The target is a SPOR domain-containing protein from Stutzerimonas balearica, possibly just one domain of it: MRPVAPTSAPATTEAASAPVRTGWVVQVARVSNRNTAEALQERLRAEGYDAFIGDAGAMTLVYAGPLADRDEANRLRDRLSAEQRLDGIVVRIGDD

The starting binder is a nanobody, numbered sequentially rather than by an antibody scheme: EVQLVESGGGLVQAGGSLRLSCVASGIDIERVQIAWYRQPPGNERDWVATIVWDLRDYADSVKGRFTVSRDNAKNTLYLQMNSLEPEDTATYYCWDGRSNIWGQGTLVTVSS

The site on the target includes a strand running from Q27 to V31, a loop with S32 and N33, a helix bearing T36, L40 and R43, and a second loop from R85 to G88. All structures and changes in binding described here come from computation, not experiment. Each design is compared with the parent sequence, the best one so far, which changes only when swaps are carried forward.

## Design 1: position 31

In the binder's CDR1, R31 hydrogen-bonds to target S81, forms a salt bridge with D87 and lies against the like-charged R85. What does R to T at position 31 do?

The swap is expected to hurt. Threonine keeps a backbone hydrogen bond to D87 and packs on R85 and D87, but is probably too short to replace arginine's reach to S81.

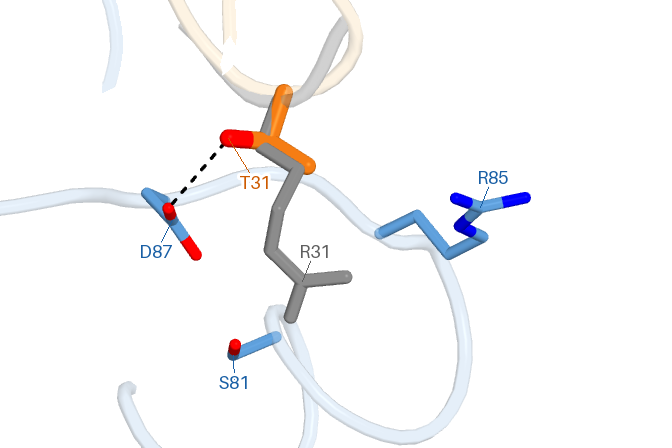
R to T at position 31 near target S81, R85 and D87, with the old side chain gray, the new one orange and the target blue. Throughout, dashed lines are the polar contacts of just the one model drawn; the text counts only contacts that most of the models share.

## Design 2: positions 32, 54 and 57

Binder V32 grazes target D87, while in CDR2, D54 pairs with R43 and D57 hydrogen-bonds to N33 and T36. How do V to Y at position 32, D to E at position 54 and D to T at position 57 fare together?

The calculation disfavors them. Y32 adds little, E54 loses the salt bridge, and T57 holds T36 but not N33. Either polar loss could be responsible.

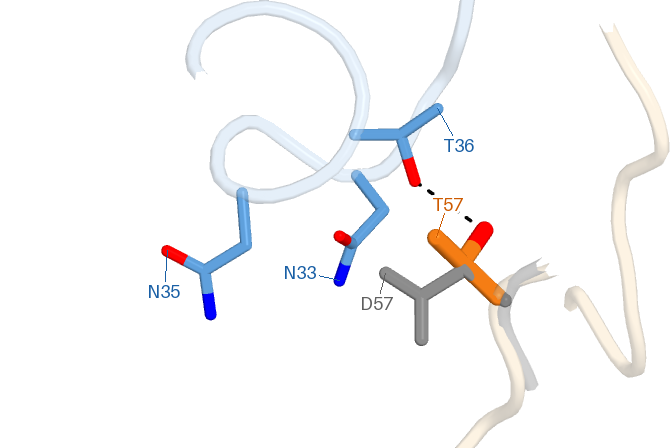
D to T at position 57, with target N33, N35 and T36.

## Design 3: positions 30 and 33

In CDR1, E30 forms a salt bridge with target R85, and Q33 packs on A29 and hydrogen-bonds to the backbone of target R30. What follows from E to R at position 30 and Q to R at position 33?

The pair is expected to hurt badly, and no reliable complex emerges. Both swaps put positive charge near target arginines, so repulsion is plausible.

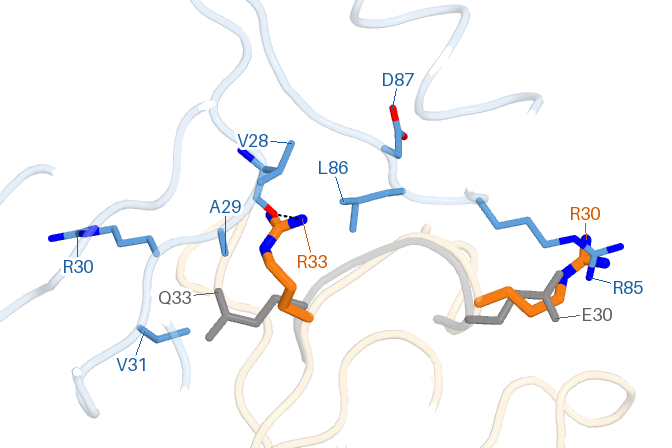
E to R at position 30 and Q to R at position 33, with target A29, R30 and R85.

## Design 4: positions 53 and 55

In CDR2, W53 rests on target L40, R43, L44 and Q84, and L55 on A39 and L40. What about W to Y at position 53 with L to G at position 55?

This design is disfavored by the calculation. Tyrosine hydrogen-bonds to R43 but misses L44 and the Q84 backbone, and glycine makes no lasting contact. Less of the helix's hydrophobic face is covered, which may explain the result.

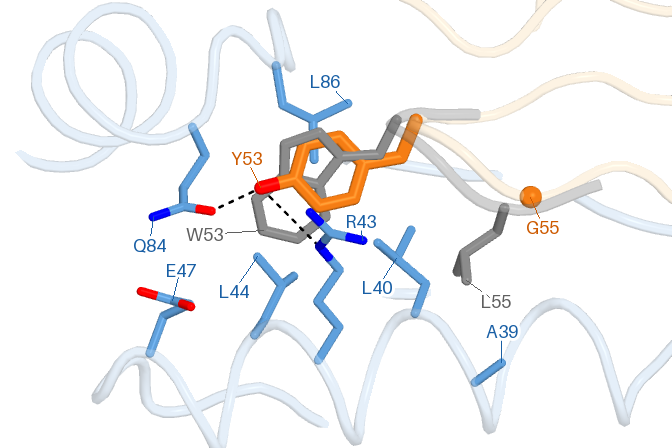
W to Y at position 53 and L to G at position 55, with target A39, L40, R43 and L44.

## Design 5: position 97

G97 in CDR3 only brushes target R30. How does G to Y at position 97 fare?

It is expected to hurt, although tyrosine hydrogen-bonds to target Q27 and packs on A29, R30 and I89. The added contacts do not explain this; the loop may need glycine's small size or flexibility.

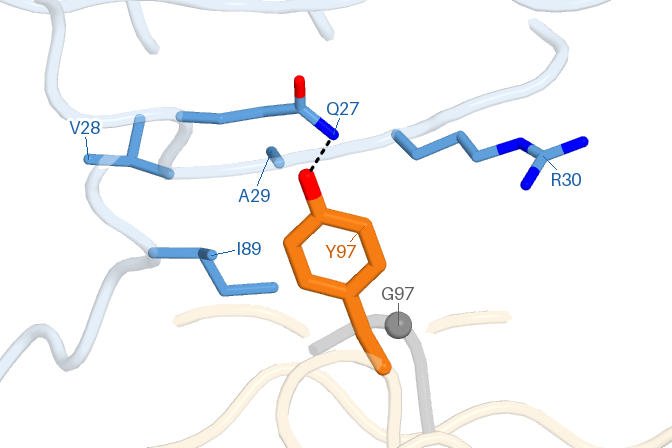
G to Y at position 97, with target Q27, A29, R30 and I89.

## Design 6: position 57

Binder D57 hydrogen-bonds to target N33 and T36. What happens with D to Q at position 57 alone?

The calculation disfavors the swap. Glutamine still packs on T36 but loses the hydrogen bonds, suggesting that a short, charged acceptor suits the start of this helix.

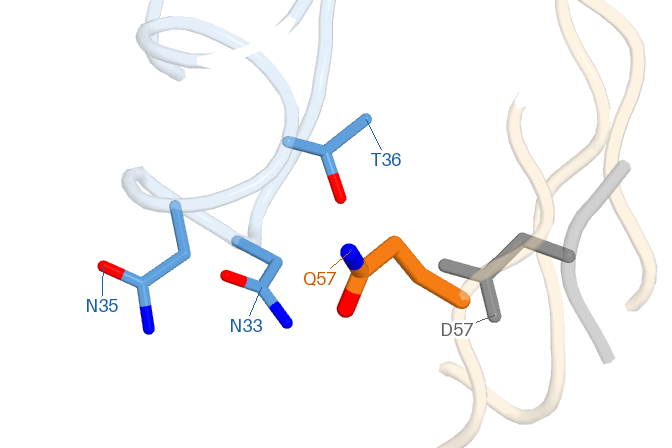
D to Q at position 57, with target N33, N35 and T36.

## Design 7: positions 30, 53 and 54

Binder E30 and D54 pair with target R85 and R43, and W53 covers L40 and L44. What comes of E to R at position 30, W to F at position 53 and D to R at position 54?

Predicted binding suffers greatly. The new arginines face like charges, and phenylalanine loses L44 and the hydrogen bond to the Q84 backbone. Repulsion probably contributes, though no swap is tested alone.

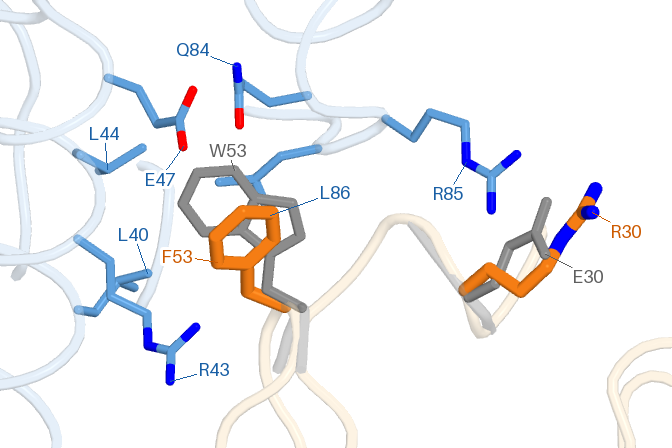
W to F at position 53 and E to R at position 30, with target L40, R43, L44 and R85.

## Design 8: positions 31 and 98

Binder R31 and, in CDR3, R98 both form salt bridges with target D87, and R31 also sits close to R85. How do R to Y at position 31 and R to F at position 98 compare?

They are favored by the calculation and carried forward. Y31 packs on R85 and D87 and keeps the backbone hydrogen bond, while F98 spreads over D87, G88 and I89. Broader packing and less repulsion from R85 may together outweigh the lost salt bridges.

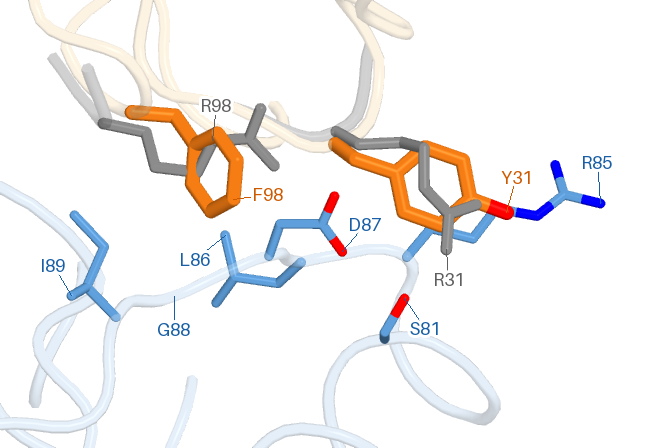
R to Y at position 31 and R to F at position 98, with target R85, D87, G88 and I89.

## Design 9: positions 31 and 33

Binder Y31 now lies on target R85 and D87, and Q33 still bonds to the R30 backbone. What do Y to F at position 31 and Q to R at position 33 do?

The calculation strongly disfavors them and finds no trustworthy arrangement. Arginine at 33, shared with design 3, is the likelier cause, perhaps being too long and positive for this spot.

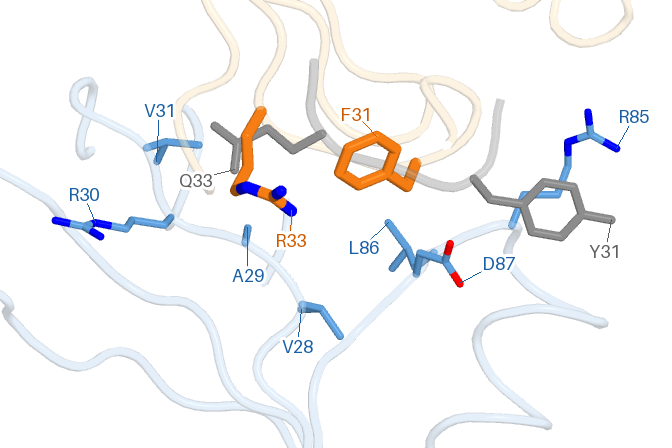
Y to F at position 31 and Q to R at position 33, with target A29, R30, R85 and D87.

## Design 10: position 100

N100 in CDR3 makes only glancing contact with target R30. What is the effect of N to P at position 100?

It is expected to help, and joins the parent sequence. Proline has no steady hold on the target, but the binder resettles: Q33 reaches target V31, framework Y37 bonds to S32, and W53 bonds to the R85 backbone, while some packing by CDR2 is lost. The benefit seems indirect, perhaps through loop shape.

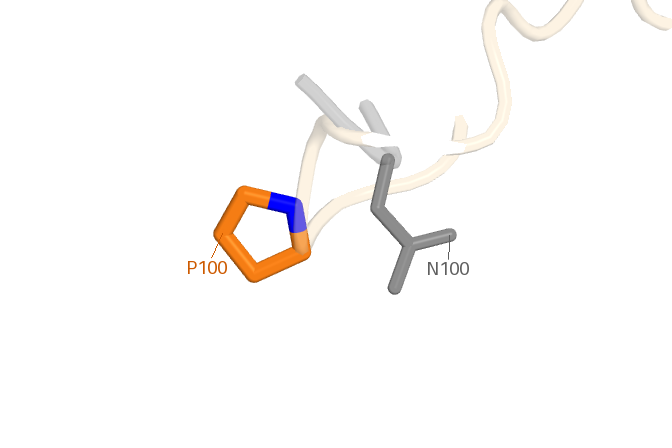
N to P at position 100, with the old binder laid onto the new pose and no target residue near enough to draw.

## Design 11: positions 95, 98 and 100

In the parent's CDR3, W95 packs on target R30 and M59, F98 now lies on Q27, V28 and I89, and P100 is free. What about W to V at position 95, F to R at position 98 and P to W at position 100?

The calculation favors the set, which is carried forward. W100 takes over R30 and M59 as V95 withdraws. R98 packs on D87, G88 and I89, and backbone hydrogen bonds link R98 to target Q27 and G97 to target R30. Moving the tryptophan may let CDR3 lie closer along the strand, though credit cannot be divided.

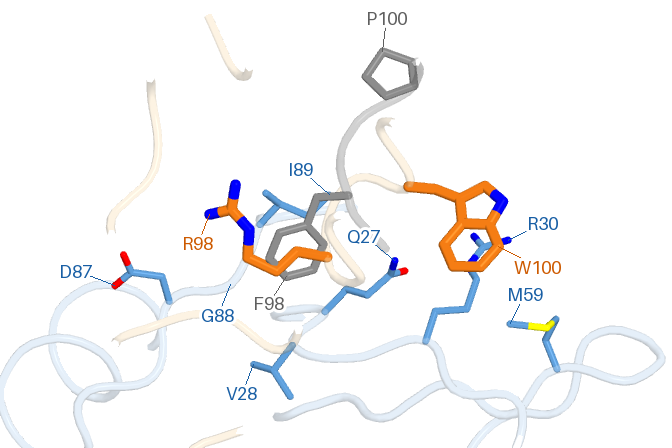
F to R at position 98 and P to W at position 100, with target Q27, R30, M59, D87 and I89.

## Design 12: positions 57 and 98

Binder D57 bonds to target N33 and T36, and R98 spans Q27, D87, G88 and I89. How do D to L at position 57 and R to K at position 98 fare?

They are expected to hurt severely, leaving no dependable model of the complex. Leucine's side chain cannot hydrogen-bond, a likely problem at 57; lysine's share is unknown.

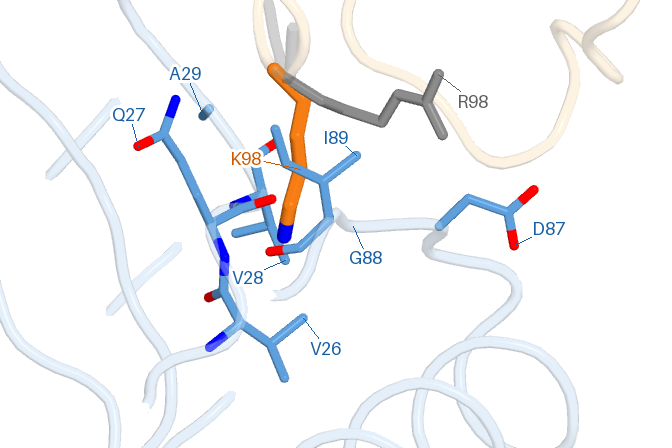
R to K at position 98, laid onto the earlier design's pose, with target Q27, D87, G88 and I89.

## Design 13: position 57

With binder D57 holding target N33 and T36, what does D to N at position 57 do?

This swap is heavily disfavored by the calculation, which cannot place the binder with confidence. Asparagine has nearly the same shape, so aspartate's charge or its acceptor oxygens appear to be what matters.

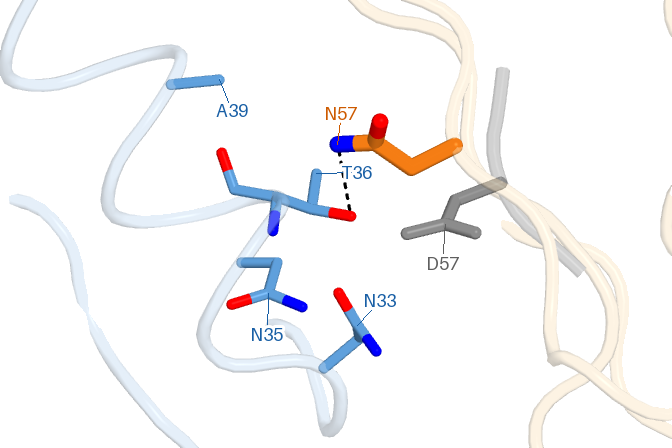
D to N at position 57, with target N33, N35, T36 and A39.

## Design 14: positions 31, 33 and 53

Binder Y31 packs on target R85 and D87, Q33 on A29 and V31, and W53 on L40, R43, L44 and L86. What follows from Y to F at position 31, Q to R at position 33 and W to I at position 53?

A large loss of binding is expected, with no credible docking. The first two swaps already had this effect in design 9, so little is learned about isoleucine.

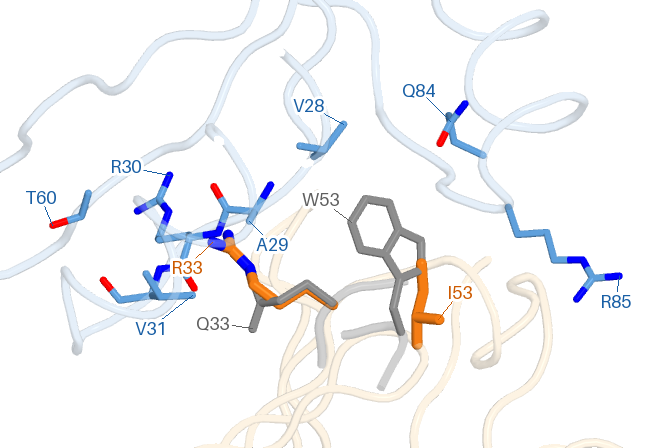
W to I at position 53 and Q to R at position 33, laid onto the earlier design's pose, with target A29, R30, Q84 and R85.

## Design 15: position 100

Binder W100 packs on target R30 and M59. How does W to Q at position 100 fare?

The calculation strongly disfavors it. Glutamine keeps R30 but loses M59, and binder R98 loses its backbone bond to Q27. With W95 gone, this patch probably depends on the large ring at 100.

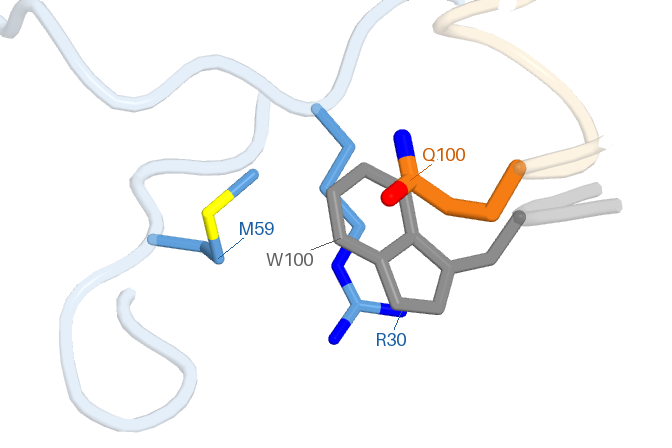
W to Q at position 100, with target R30 and M59.

## Design 16: positions 31, 54 and 100

Binder Y31 covers target R85 and D87, D54 pairs with R43, and W100 covers R30 and M59. What comes of Y to S at position 31, D to N at position 54 and W to N at position 100?

Together they are expected to hurt greatly. S31 keeps D87 but not R85, N54 loses the salt bridge, and N100 has no stable contact. Given design 15, losing the tryptophan may account for much of this.

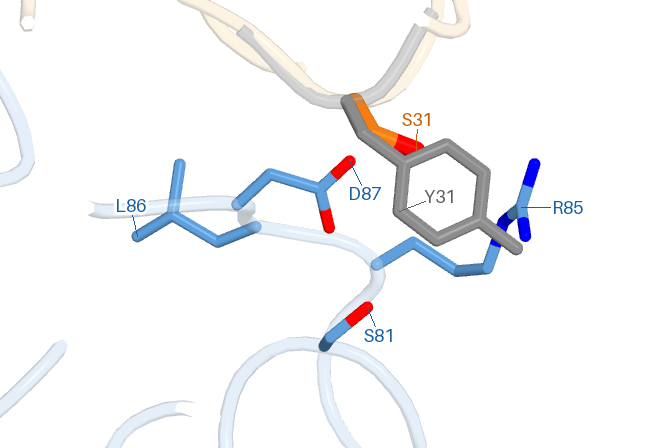
Y to S at position 31, with target S81, R85, L86 and D87.

## Design 17: positions 50 and 54

In CDR2, T50 skims target V31 and T36, and D54 pairs with R43. What do T to V at position 50 and D to S at position 54 do?

Predicted binding is about unchanged, and the parent sequence stays. V50 packs on T36, while the R43 salt bridge and binder D57's bond to T36 disappear. Either these are dispensable or the new packing offsets them.

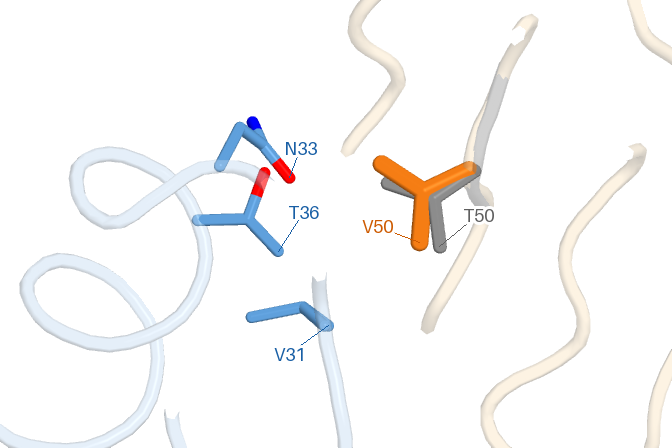
T to V at position 50, with the old binder laid onto the new pose and target V31, N33 and T36.

## Design 18: position 99

S99 in CDR3 lightly touches target I89. What about S to G at position 99?

The calculation is essentially indifferent, so serine stays. Glycine touches I89 just as lightly, suggesting that the side chain contributes little.

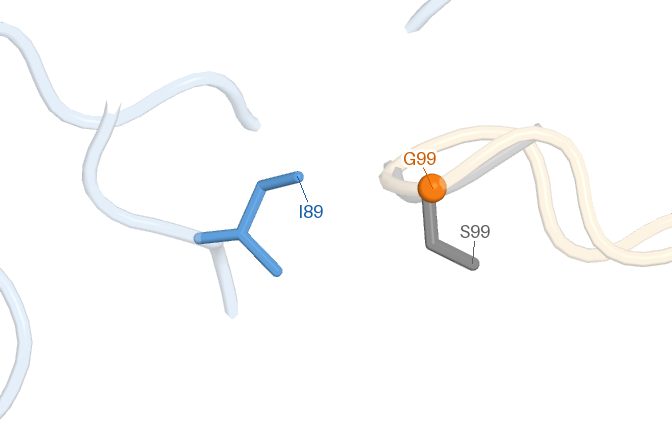
S to G at position 99, with target I89.

## Design 19: position 97

Binder G97 now forms a backbone-to-backbone hydrogen bond with target R30. What is the effect of G to I at position 97?

It is expected to hurt considerably. Isoleucine packs on R30, but that bond is lost, along with those from binder R98 to Q27 and Y37 to S32. As with tyrosine, bulk here probably disturbs how CDR3 meets the strand.

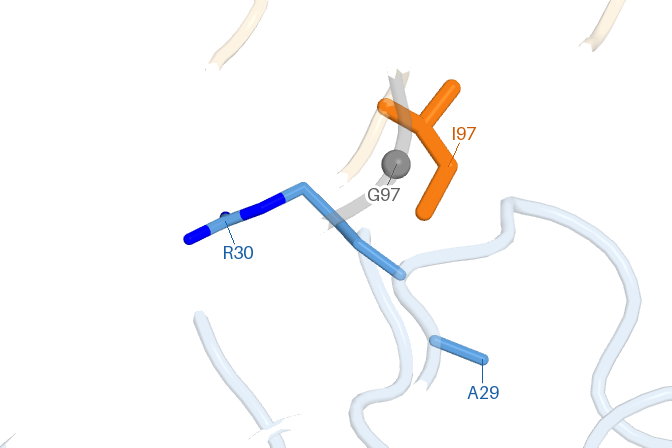
G to I at position 97, with target A29 and R30.

## What the target wants

The best design overall is design 11, predicted to bind far better than the start: EVQLVESGGGLVQAGGSLRLSCVASGIDIEYVQIAWYRQPPGNERDWVATIVWDLRDYADSVKGRFTVSRDNAKNTLYLQMNSLEPEDTATYYCVDGRSWIWGQGTLVTVSS

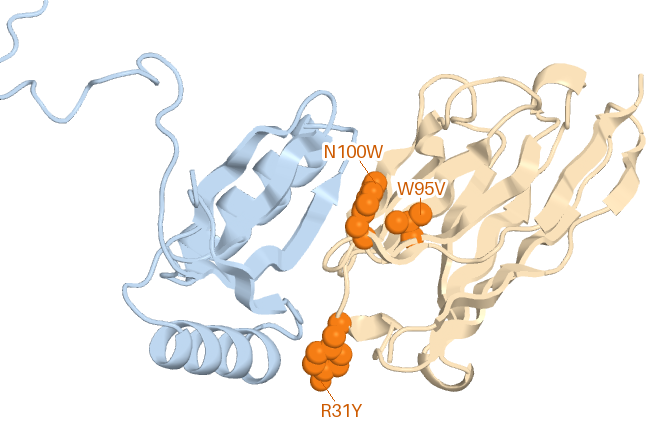
The final complex, with the target pale blue, the binder pale orange and side chains that differ from the start as orange spheres.

Along the target's strand, the predictions favor glycine at binder position 97, glutamine at 33 and a tryptophan covering R30 and M59, best placed at 100 alongside V95 and R98. At the target's R85 and D87, they favor an acid at 30 and tyrosine at 31, while 98 packs from D87 to I89 with either arginine or phenylalanine. On the helix, they favor W53 and L55 over the hydrophobic face and, most clearly, aspartate at 57 beside N33. Positions 50, 54 and 99 appear to tolerate some small substitutions.

The predictions argue against bulk at 97, replacing D57 even with asparagine, and shrinking W100. They also disfavor every design with arginine at 30, 33 or 54, where it would approach the target's own arginines, although those swaps always come with others.